A binder to this site on an EAL domain-containing protein from Enterobacteriaceae faced a mixed chemical problem. The target's helices displayed greasy methionine, leucine and phenylalanine side chains right beside acidic ones. Covering nonpolar surface is generally rewarding, but taking water away from a nearby charge is costly unless a partner replaces it.

Target sequence: MPYLAERITTPHGQLLGVKIYPRKTLVLNSLEKKRTYLFDLMNAIGNKADFFKKRDLFCLVSITDEEIAMLLTFDLVLQATLARLPFVKLQINQTFETAIQDLAKSKNGIWLSHVGNENAPFTQYCEAIVLDETFTNNELNKNTFPYLIQNLKRYCEKVIIKTDNNINRRALEEAGIWACCGLYAPIPFSKVHQLM

Starting minibinder, 79 residues: MSAYVRHARRKFERIVRHFDRQLRKNNSSSSYSSRYNREFMKNYRYFRRRFERLAEQGGSRDEFIELLLEFVKSFRRLR

Here is the predicted structure of the unmutated complex.
Amino acid sequence: MPYLAERITTPHGQLLGVKIYPRKTLVLNSLEKKRTYLFDLMNAIGNKADFFKKRDLFCLVSITDEEIAMLLTFDLVLQATLARLPFVKLQINQTFETAIQDLAKSKNGIWLSHVGNENAPFTQYCEAIVLDETFTNNELNKNTFPYLIQNLKRYCEKVIIKTDNNINRRALEEAGIWACCGLYAPIPFSKVHQLM
Amino acid sequence: MSAYVRHARRKFERIVRHFDRQLRKNNSSSSYSSRYNREFMKNYRYFRRRFERLAEQGGSRDEFIELLLEFVKSFRRLR
């Protein structure tokens, strides 16, 4: 399965890690296919483990399907595989509340998405907050943006935005944004070890 | 067998407590509270019976996952 790597950097371009995702949208219409996908994904990440470990970089996996989140809380082999890859971070929709509580017990950090609206009941379990691109694009140019970010940091120090590459990097730094995704074109994950 | 069934049972109980707390927090009206209690208890009893039957029959890990997801989605509809 071909995967892509998208760089996650500080606002000024220091590499912090990558987001991995399939090159093509997958049709996963059974638990068996979802389980097979997760093992294939973890194997692909594991083949690059030395790159991530030696450079102290994270590998972000987005869990957008609640069935996949539930699988991760049940499958002992998947859990053992993730435990051997502690640099893997799990981006989870905050509405998957029952899975978040279980996954927060693992070595893999939880990054919460869908937080930017109102209620954030699971921020006590998260390592970072991820603001989606739509939310960021709507708020970035408003005078209230720095205050919004500072308010989110009361829940979780690390705030990550997803944005396009047309952005004022100094404004992000001044607002206190920890990391950005979307500033650089994705590359094949098989070439992730070539990143500077 | 018994490890994943025990795990599934813990998750079932956690789901019940989570939705009970969430809906009590949002409910200050006696009329709303009464309707919620009826709907919540009806939903809980239905899924509890299904859970216990599945456990008694030796249900597979995937069957428990599917049941728990259905249970979560059912409670979300009550909100």
């Amino acid at each position: 399965m071909p995967y892509l790597a998208e760089r996650i950097t500080t606002p000024h371009g220091q590499l912090l890690g990558v987001k991995i995702y399939p090159r093509k949208t997958l049709v996963l219409n059974s638990l068996e296919k979802k389980r097979t996908y997760l093992f294939d994904l973890m194997n692909a990440i594991g083949n690059k483990a030395d790159f991530f470990k030696k450079r102290d970089l994270f590998c972000l996996v987005s869990i957008t399907d609640e069935e996949i989140a539930m699988l991760l809380t049940f499958d002992l082999v998947l859990q053992a595989t993730l435990a051997r890859l502690p640099f893997v971070k799990l981006q989870i929709n905050q509405t998957f509340e029952t899975a978040i509580q279980d996954l927060a017990k693992s070595k893999n950090g939880i990054w919460l998405s869908h937080v930017g609206n109102e209620n954030a009941p699971f921020t006590q379990y998260c390592e970072a907050i991820v603001l989606d691109e739509t939310f960021t694009n709507n708020e970035l140019n408003k005078n209230t943006f720095p205050y919004l970010i500072q308010n989110l940091k009361r829940y979780c120090e690390k705030v990550i935005i997803k944005t396009d590459n047309n952005i004022n990097r100094r404004a992000l730094e001044e607002a206190g944004i920890w990391a950005c995704c979307g500033l650089y074109a994705p590359i094949p994950f098989s070439k992730v070890h070539q990143l500077m | 067998m018994s490890a994943y069934v025990r795990h599934a049972r813990r998750k079932f109980e956690r789901i019940v407590r989570h939705f009970d707390r969430q809906l009590r927090k949002n409910n200050s009206s006696s009329s709303y509270s009464s309707r919620y209690n009826r709907e919540f208890m009806k939903n809980y009893r239905y899924f509890r019976r299904r859970f216990e039957r599945l456990a008694e029959q030796g249900g597979s890990r995937d069957e428990f996952i599917e049941l728990l997801l259905e249970f979560v989605k059912s409670f979300r509809r009550l909100r």

The structures and the effects of all mutations were computed, not measured.

The binder initially met the target with helices 1 and 3. Its H7, A8, K11, R61, I65 and L68 surrounded target F74. Salt bridges joined binder K11 and R14 to target D102, binder D62 to target R35, and binder R76 to target E66 and E97. Each variant was made from the best design so far, called the reference, and compared with it. Residues belong to the binder unless marked as the target's.

## Variant 1: I15Q

I15Q was computed to be neutral and was not kept. In helix 1, isoleucine had rested against target T98, whereas glutamine hydrogen-bonded to it, and K11 also came to touch that residue. Threonine offers both a methyl and a hydroxyl, so the polar contact may have been an even trade for the nonpolar one.

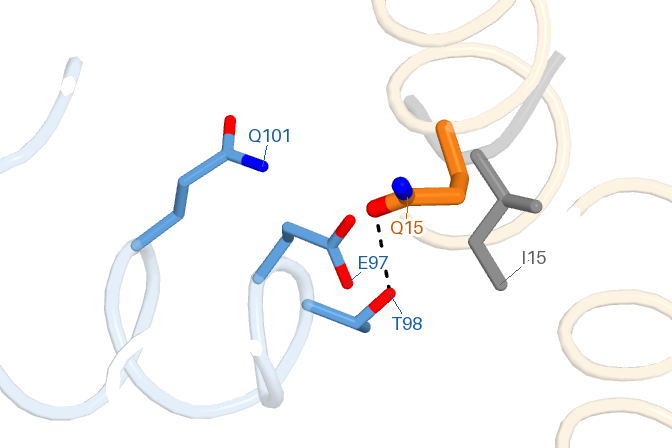
I15Q near target E97, T98 and Q101, with the old side chain gray, the new one orange and target residues blue. These views use one predicted model apiece and draw its polar contacts as dashes; the description keeps to bonds found in a majority of the models.

## Variant 2: L69T

L69T was computed to be strongly favorable and became the reference. The helix 3 leucine had lain against target E66, E67 and M70, while threonine touched only the glutamates. A small, polar side chain probably suited those acidic neighbors better. Elsewhere, H18 gained contact with target T98, K11 lost contact with target M70, and target E97 exchanged its salt bridge with R76 for a hydrogen bond with Q22.

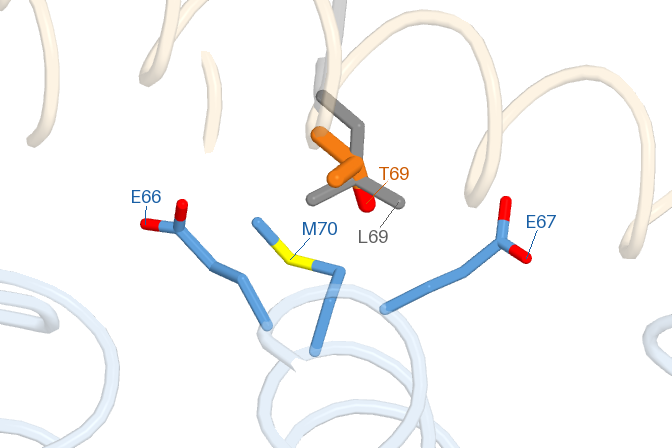
L69T beside target E66, E67 and M70.

## Variant 3: Y4L+S31G

The computed effect of Y4L+S31G was favorable, and both mutations were carried forward. In helix 1, Y4 had only grazed target F74, but leucine settled against the ring. Loop position 31 had no lasting target contact before or after. Better nonpolar packing at position 4 seemed the likelier cause, although neither mutation was tested alone.

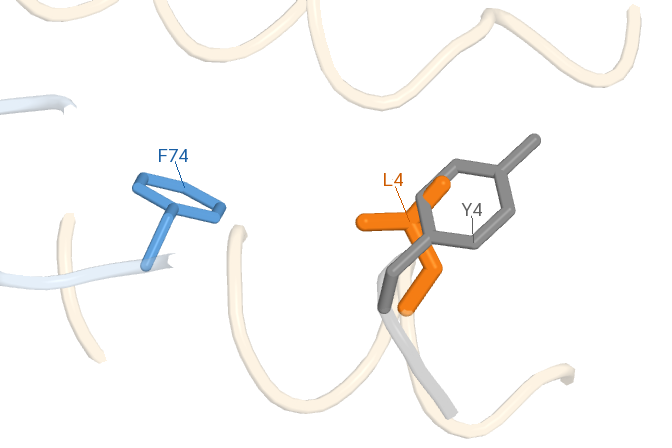
Y4L next to target F74.

## Variant 4: R14E

R14E, a charge reversal in helix 1, was computed to be unfavorable and was dropped. Arginine had formed a salt bridge with target D102, despite lying near the positive target K105. Glutamate put a negative charge beside the aspartate instead, and that repulsion probably explained the setback. K11 also lost its hold on the side chain of target T73.

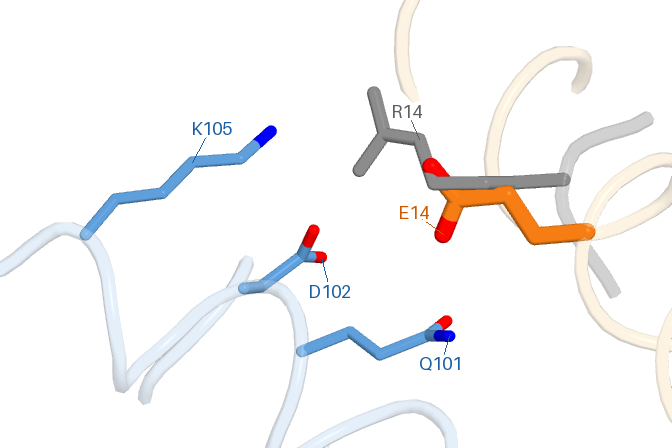
R14E with target Q101, D102 and K105.

## Variant 5: H7I+K11I

Together, H7I+K11I were computed to be strongly unfavorable, so the reference stood. Both original helix 1 residues had hydrogen-bonded to the backbone of target T73 and leaned on target F74, and K11 had also paired with target D102. The variant could not be placed reliably on the target. Isoleucine's side chain offers neither hydrogen bonds nor charge, a plausible reason, though the blame could not be divided.

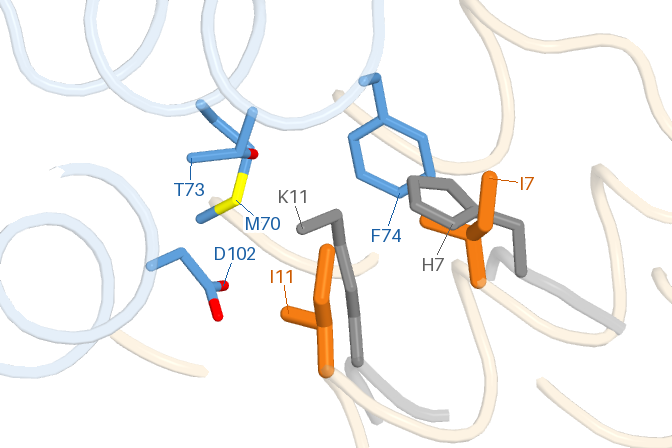
H7I+K11I near target M70, T73, F74 and D102.

## Variant 6: F64Y+R76Y

F64Y+R76Y was computed to be unfavorable and was set aside. In helix 3, Y64 pressed against target F74, which phenylalanine had only brushed, while I65 lost contact with target L71. Y76 preserved the hydrogen bond to the backbone of target T95, but replaced the salt bridge to target E66 with a hydrogen bond and packing. Either tyrosine could have been responsible.

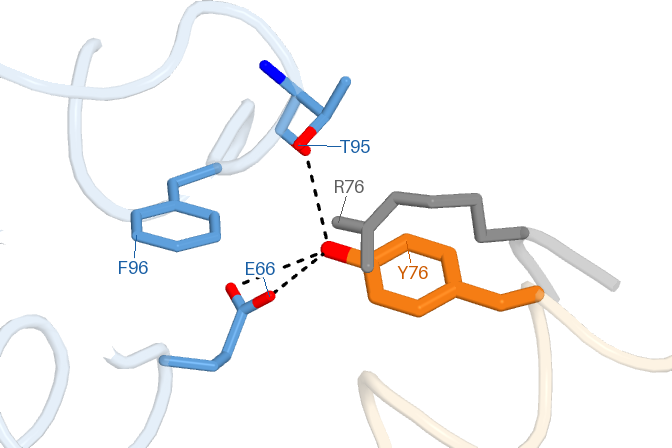
R76Y beside target E66, T95 and F96.

## Variant 7: R76N

R76N made essentially no computed difference, and arginine stayed. The shorter asparagine scarcely reached target E66, giving up both the salt bridge there and the hydrogen bond to the backbone of target T95. Meanwhile, H7 gained a hydrogen bond to the backbone of target F74. Either that compensated, or the arginine's contacts were worth less than they appeared.

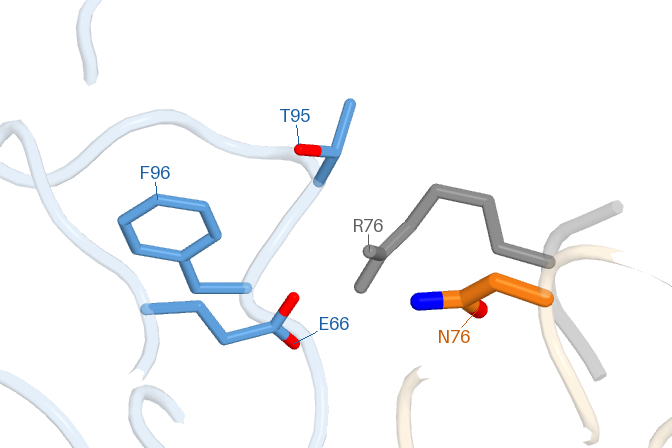
R76N with target E66, T95 and F96.

## Variant 8: H18F+L68F

A favorable computed result made H18F+L68F the new reference. In helix 1, H18 had hydrogen-bonded to target E97 and Q101. Phenylalanine gave up those bonds, stayed against target E97 and T98, and reached target F122, while F19 replaced I15 against target T98. In helix 3, F68 covered target M70 and F74 as leucine had. Broader nonpolar surfaces may have helped at either position, but their contributions were not separated.

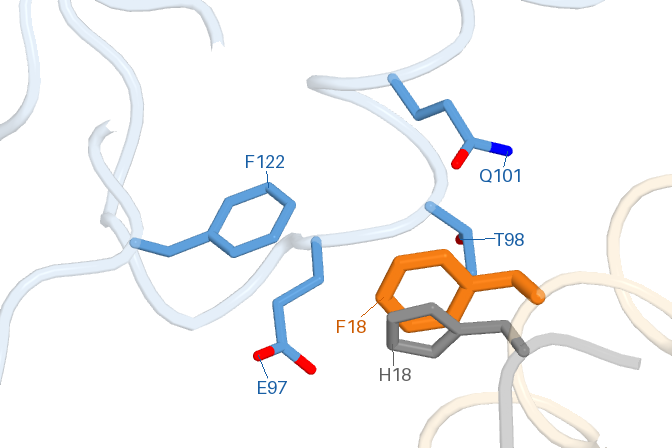
H18F among target E97, T98, Q101 and F122.

## Variant 9: L4F+I65E

L4F+I65E was computed to be strongly unfavorable and was discarded. L4 had touched target F74, and I65 in helix 3 had nestled among target L31, M70, L71 and F74. No dependable arrangement of the complex emerged afterward. Burying a carboxylate in that oily patch was the likely problem, though the larger ring at position 4 may have contributed.

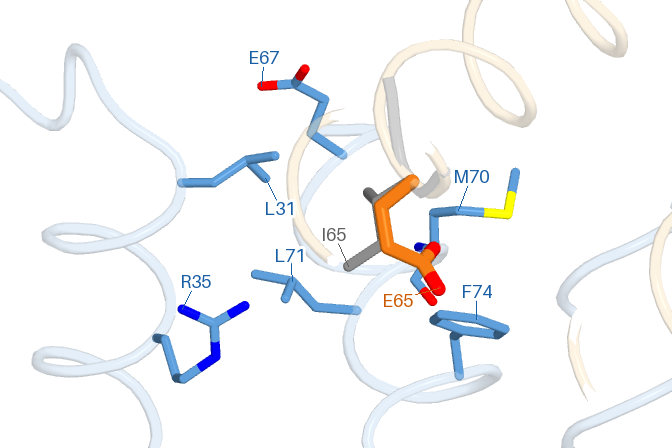
I65E, laid onto the earlier design's pose, with target L31, R35, E67, M70, L71 and F74.

## Variant 10: T69L

The reversion T69L was computed to be strongly unfavorable, so threonine remained. T69 had touched only target E67, whereas leucine again reached target E66 and M70 as well. However, V72 lost contact with target M70 and T98, and R21 lost its hydrogen bond to target Q101. This mirrored variant 2 and suggested that leucine's extra contacts came at the expense of the surrounding fit.

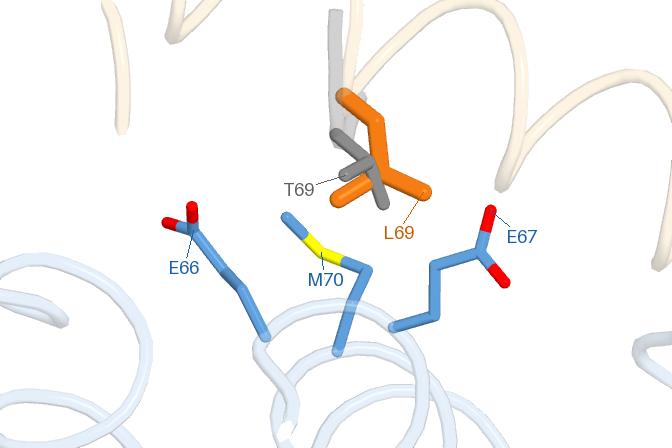
T69L beside target E66, E67 and M70.

## Variant 11: R61N+R76F

For R61N+R76F, the computed effect was strongly unfavorable, and neither mutation was kept. Early in helix 3, N61 still touched target F74 and avoided arginine's like-charge approach to target R35, but it reduced a salt bridge with target D75 to a hydrogen bond. F76 lay against target E97, abandoning the polar links to target E66 and T95. Removing both positive charges from acidic surroundings may have cost more than removing R76 alone had.

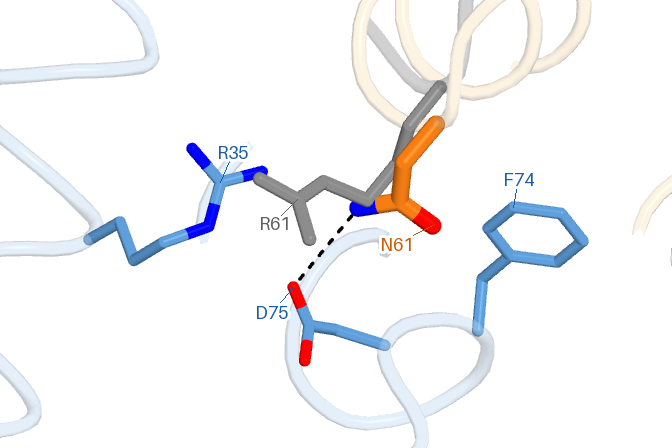
R61N near target R35, F74 and D75.

## Variant 12: A3F+R10A+S28A+E66L

A3F+R10A+S28A+E66L was computed to be favorable, and all four mutations entered the reference. In helix 1, F3 reached target L76, where alanine had made no lasting contact. In helix 3, binder L66 touched target L31 as the glutamate had, now matching one leucine with another. Positions 10 and 28 stayed clear of the target. The nonpolar pairings plausibly helped, but no mutation could be credited individually.

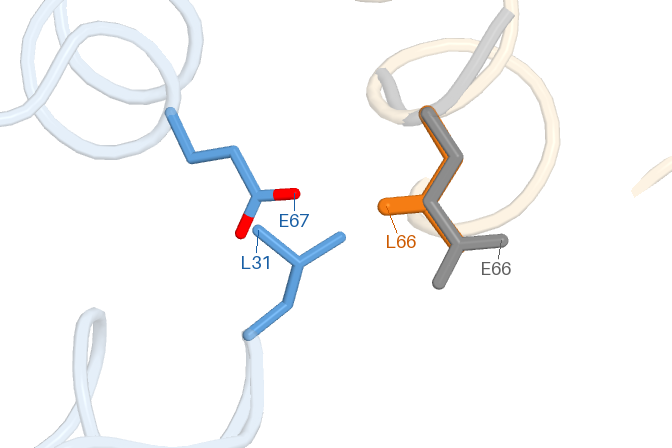
Binder E66L with target L31 and E67.

## Variant 13: A8K+R61D+F68K+V72I

The combination A8K+R61D+F68K+V72I was computed to be strongly unfavorable and was rejected. A8, R61 and F68 had all bordered target F74, while V72 had touched target M70 and T98. The variant's placement was too uncertain to read new contacts. Lysines may have crowded the nonpolar patch with charge, and D61 may have repelled target D75, the arginine's former partner.

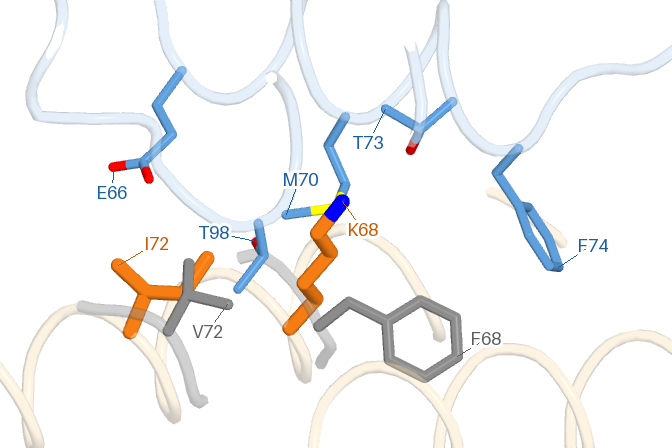
F68K+V72I, laid onto the earlier design's pose, near target E66, M70, T73, F74 and T98.

## Variant 14: R61T+T69L

R61T+T69L left the reference in place, having been computed to be unfavorable. T61 stayed against target F74 but lost the salt bridge to target D75. L69 again spread across target E66, E67 and M70, and V72 again lost contact with target M70 and T98. Given variant 10, the leucine could have accounted for the decline, leaving the effect of R61T unresolved.

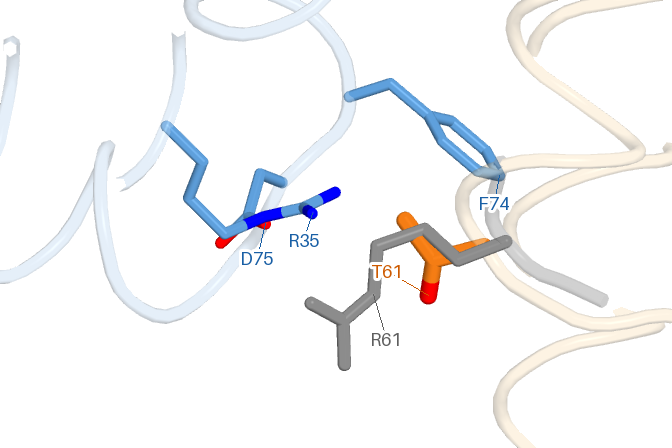
R61T beside target R35, F74 and D75.

## Variant 15: K25R

K25R was computed to be neutral and was not adopted. Neither side chain at this helix 1 position engaged the target consistently, and the positive charge was preserved, so there was little reason to expect a change.

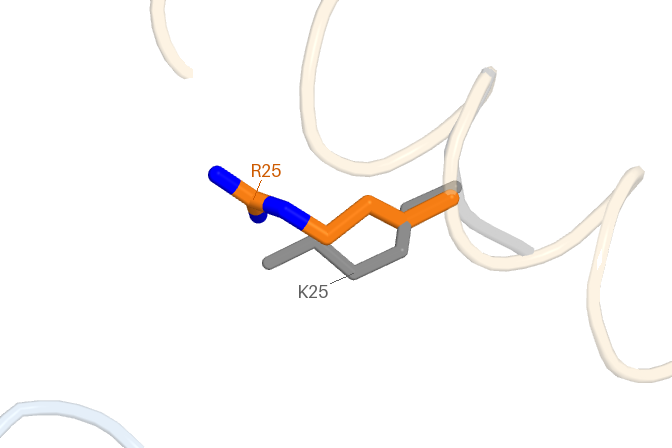
K25R, with no target residue close enough to be drawn.

## Variant 16: F19Y+V72I

The computed outcome of F19Y+V72I was unfavorable, and the pair was dropped. Y19 touched target T98 just as phenylalanine had. V72 had sat against target M70 and T98, but the larger isoleucine only skimmed them and target E66. T69 also lost contact with target E67, as did K73 with target E66. Extra bulk at position 72 may have eased helix 3 away, although the tyrosine could not be ruled out.

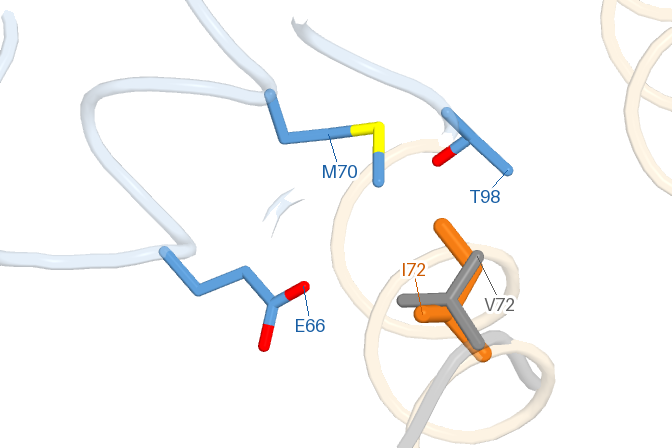
V72I near target E66, M70 and T98.

## Variant 17: K11E+R14H+I65L+R79H

K11E+R14H+I65L+R79H was computed to be strongly unfavorable and went no further. K11 and R14 had formed salt bridges with target D102, the terminal R79 had paired with target E97, and I65 had occupied the nonpolar patch. No trustworthy model of the complex resulted. Stripping positive charge from an acidic surface probably hurt, consistent with R14E, while the effect of reshaping position 65 remained unknown.

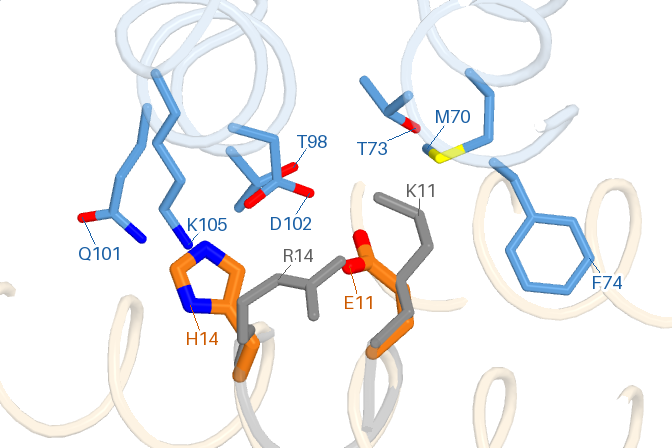
K11E+R14H, laid onto the earlier design's pose, with target M70, T73, F74, T98, Q101, D102 and K105.

## Variant 18: K42R+S60T

K42R+S60T was computed to be unfavorable and was not retained. Neither position 42 in helix 2 nor loop position 60 made a persistent target contact before or after. The contacts did not explain this result.

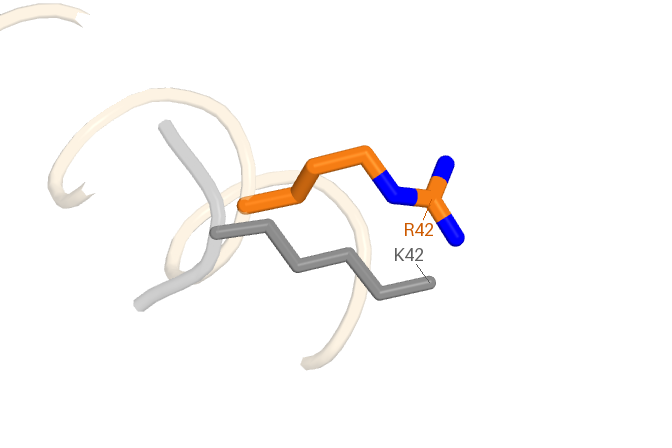
K42R, with no target residue near enough to be shown.

## The final design and its lessons

The best design overall was variant 12, which carried A3F+Y4L+R10A+H18F+S28A+S31G+E66L+L68F+T69 in place of the starting L69. It was computed to be far more favorable than the start, with a confidently predicted interface.

Final sequence: MSFLVRHARAKFERIVRFFDRQLRKNNASSGYSSRYNREFMKNYRYFRRRFERLAEQGGSRDEFILLFTEFVKSFRRLR

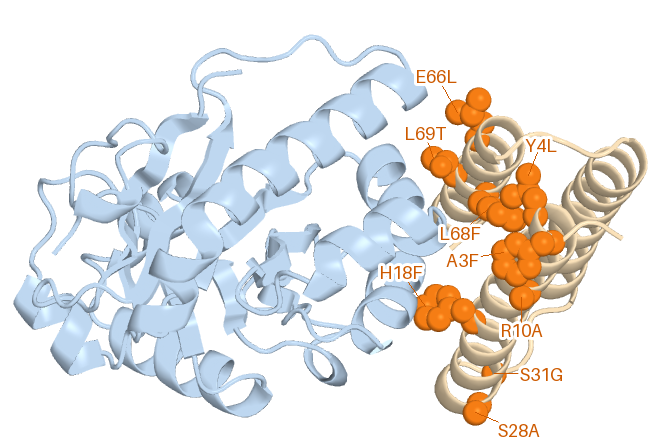
The whole final complex, with the target pale blue, the binder pale orange and side chains that differ from the start as orange spheres.

The predictions favored a nonpolar enclosure around target M70 and F74, built from L4, A8, F64, I65, F68 and V72. Around it, F3 reached target L76, L66 met target L31, and F18 and F19 covered target T98, with F18 extending to target F122. Most evidence for these positions came from combined mutations.

They also favored polar partners at the edges: H7 and K11 hydrogen-bonding to target F74's backbone and target T73, respectively, and positive K11 and R14 facing target D102. R61 paired with target D75, although its value was never isolated, and position 76 tolerated asparagine. The clearest single preference was for small, polar threonine over leucine at position 69, beside target E67.

The predictions argued against leucine there and an acid at position 14. With less certainty about individual causes, they also disfavored charges at positions 8, 65 and 68, loss of the polar groups at 7 and 11, extra bulk at 72 and aromatic rings at 76. The preferred binder kept its central patch nonpolar and met the target's surrounding acids with positive or small polar side chains.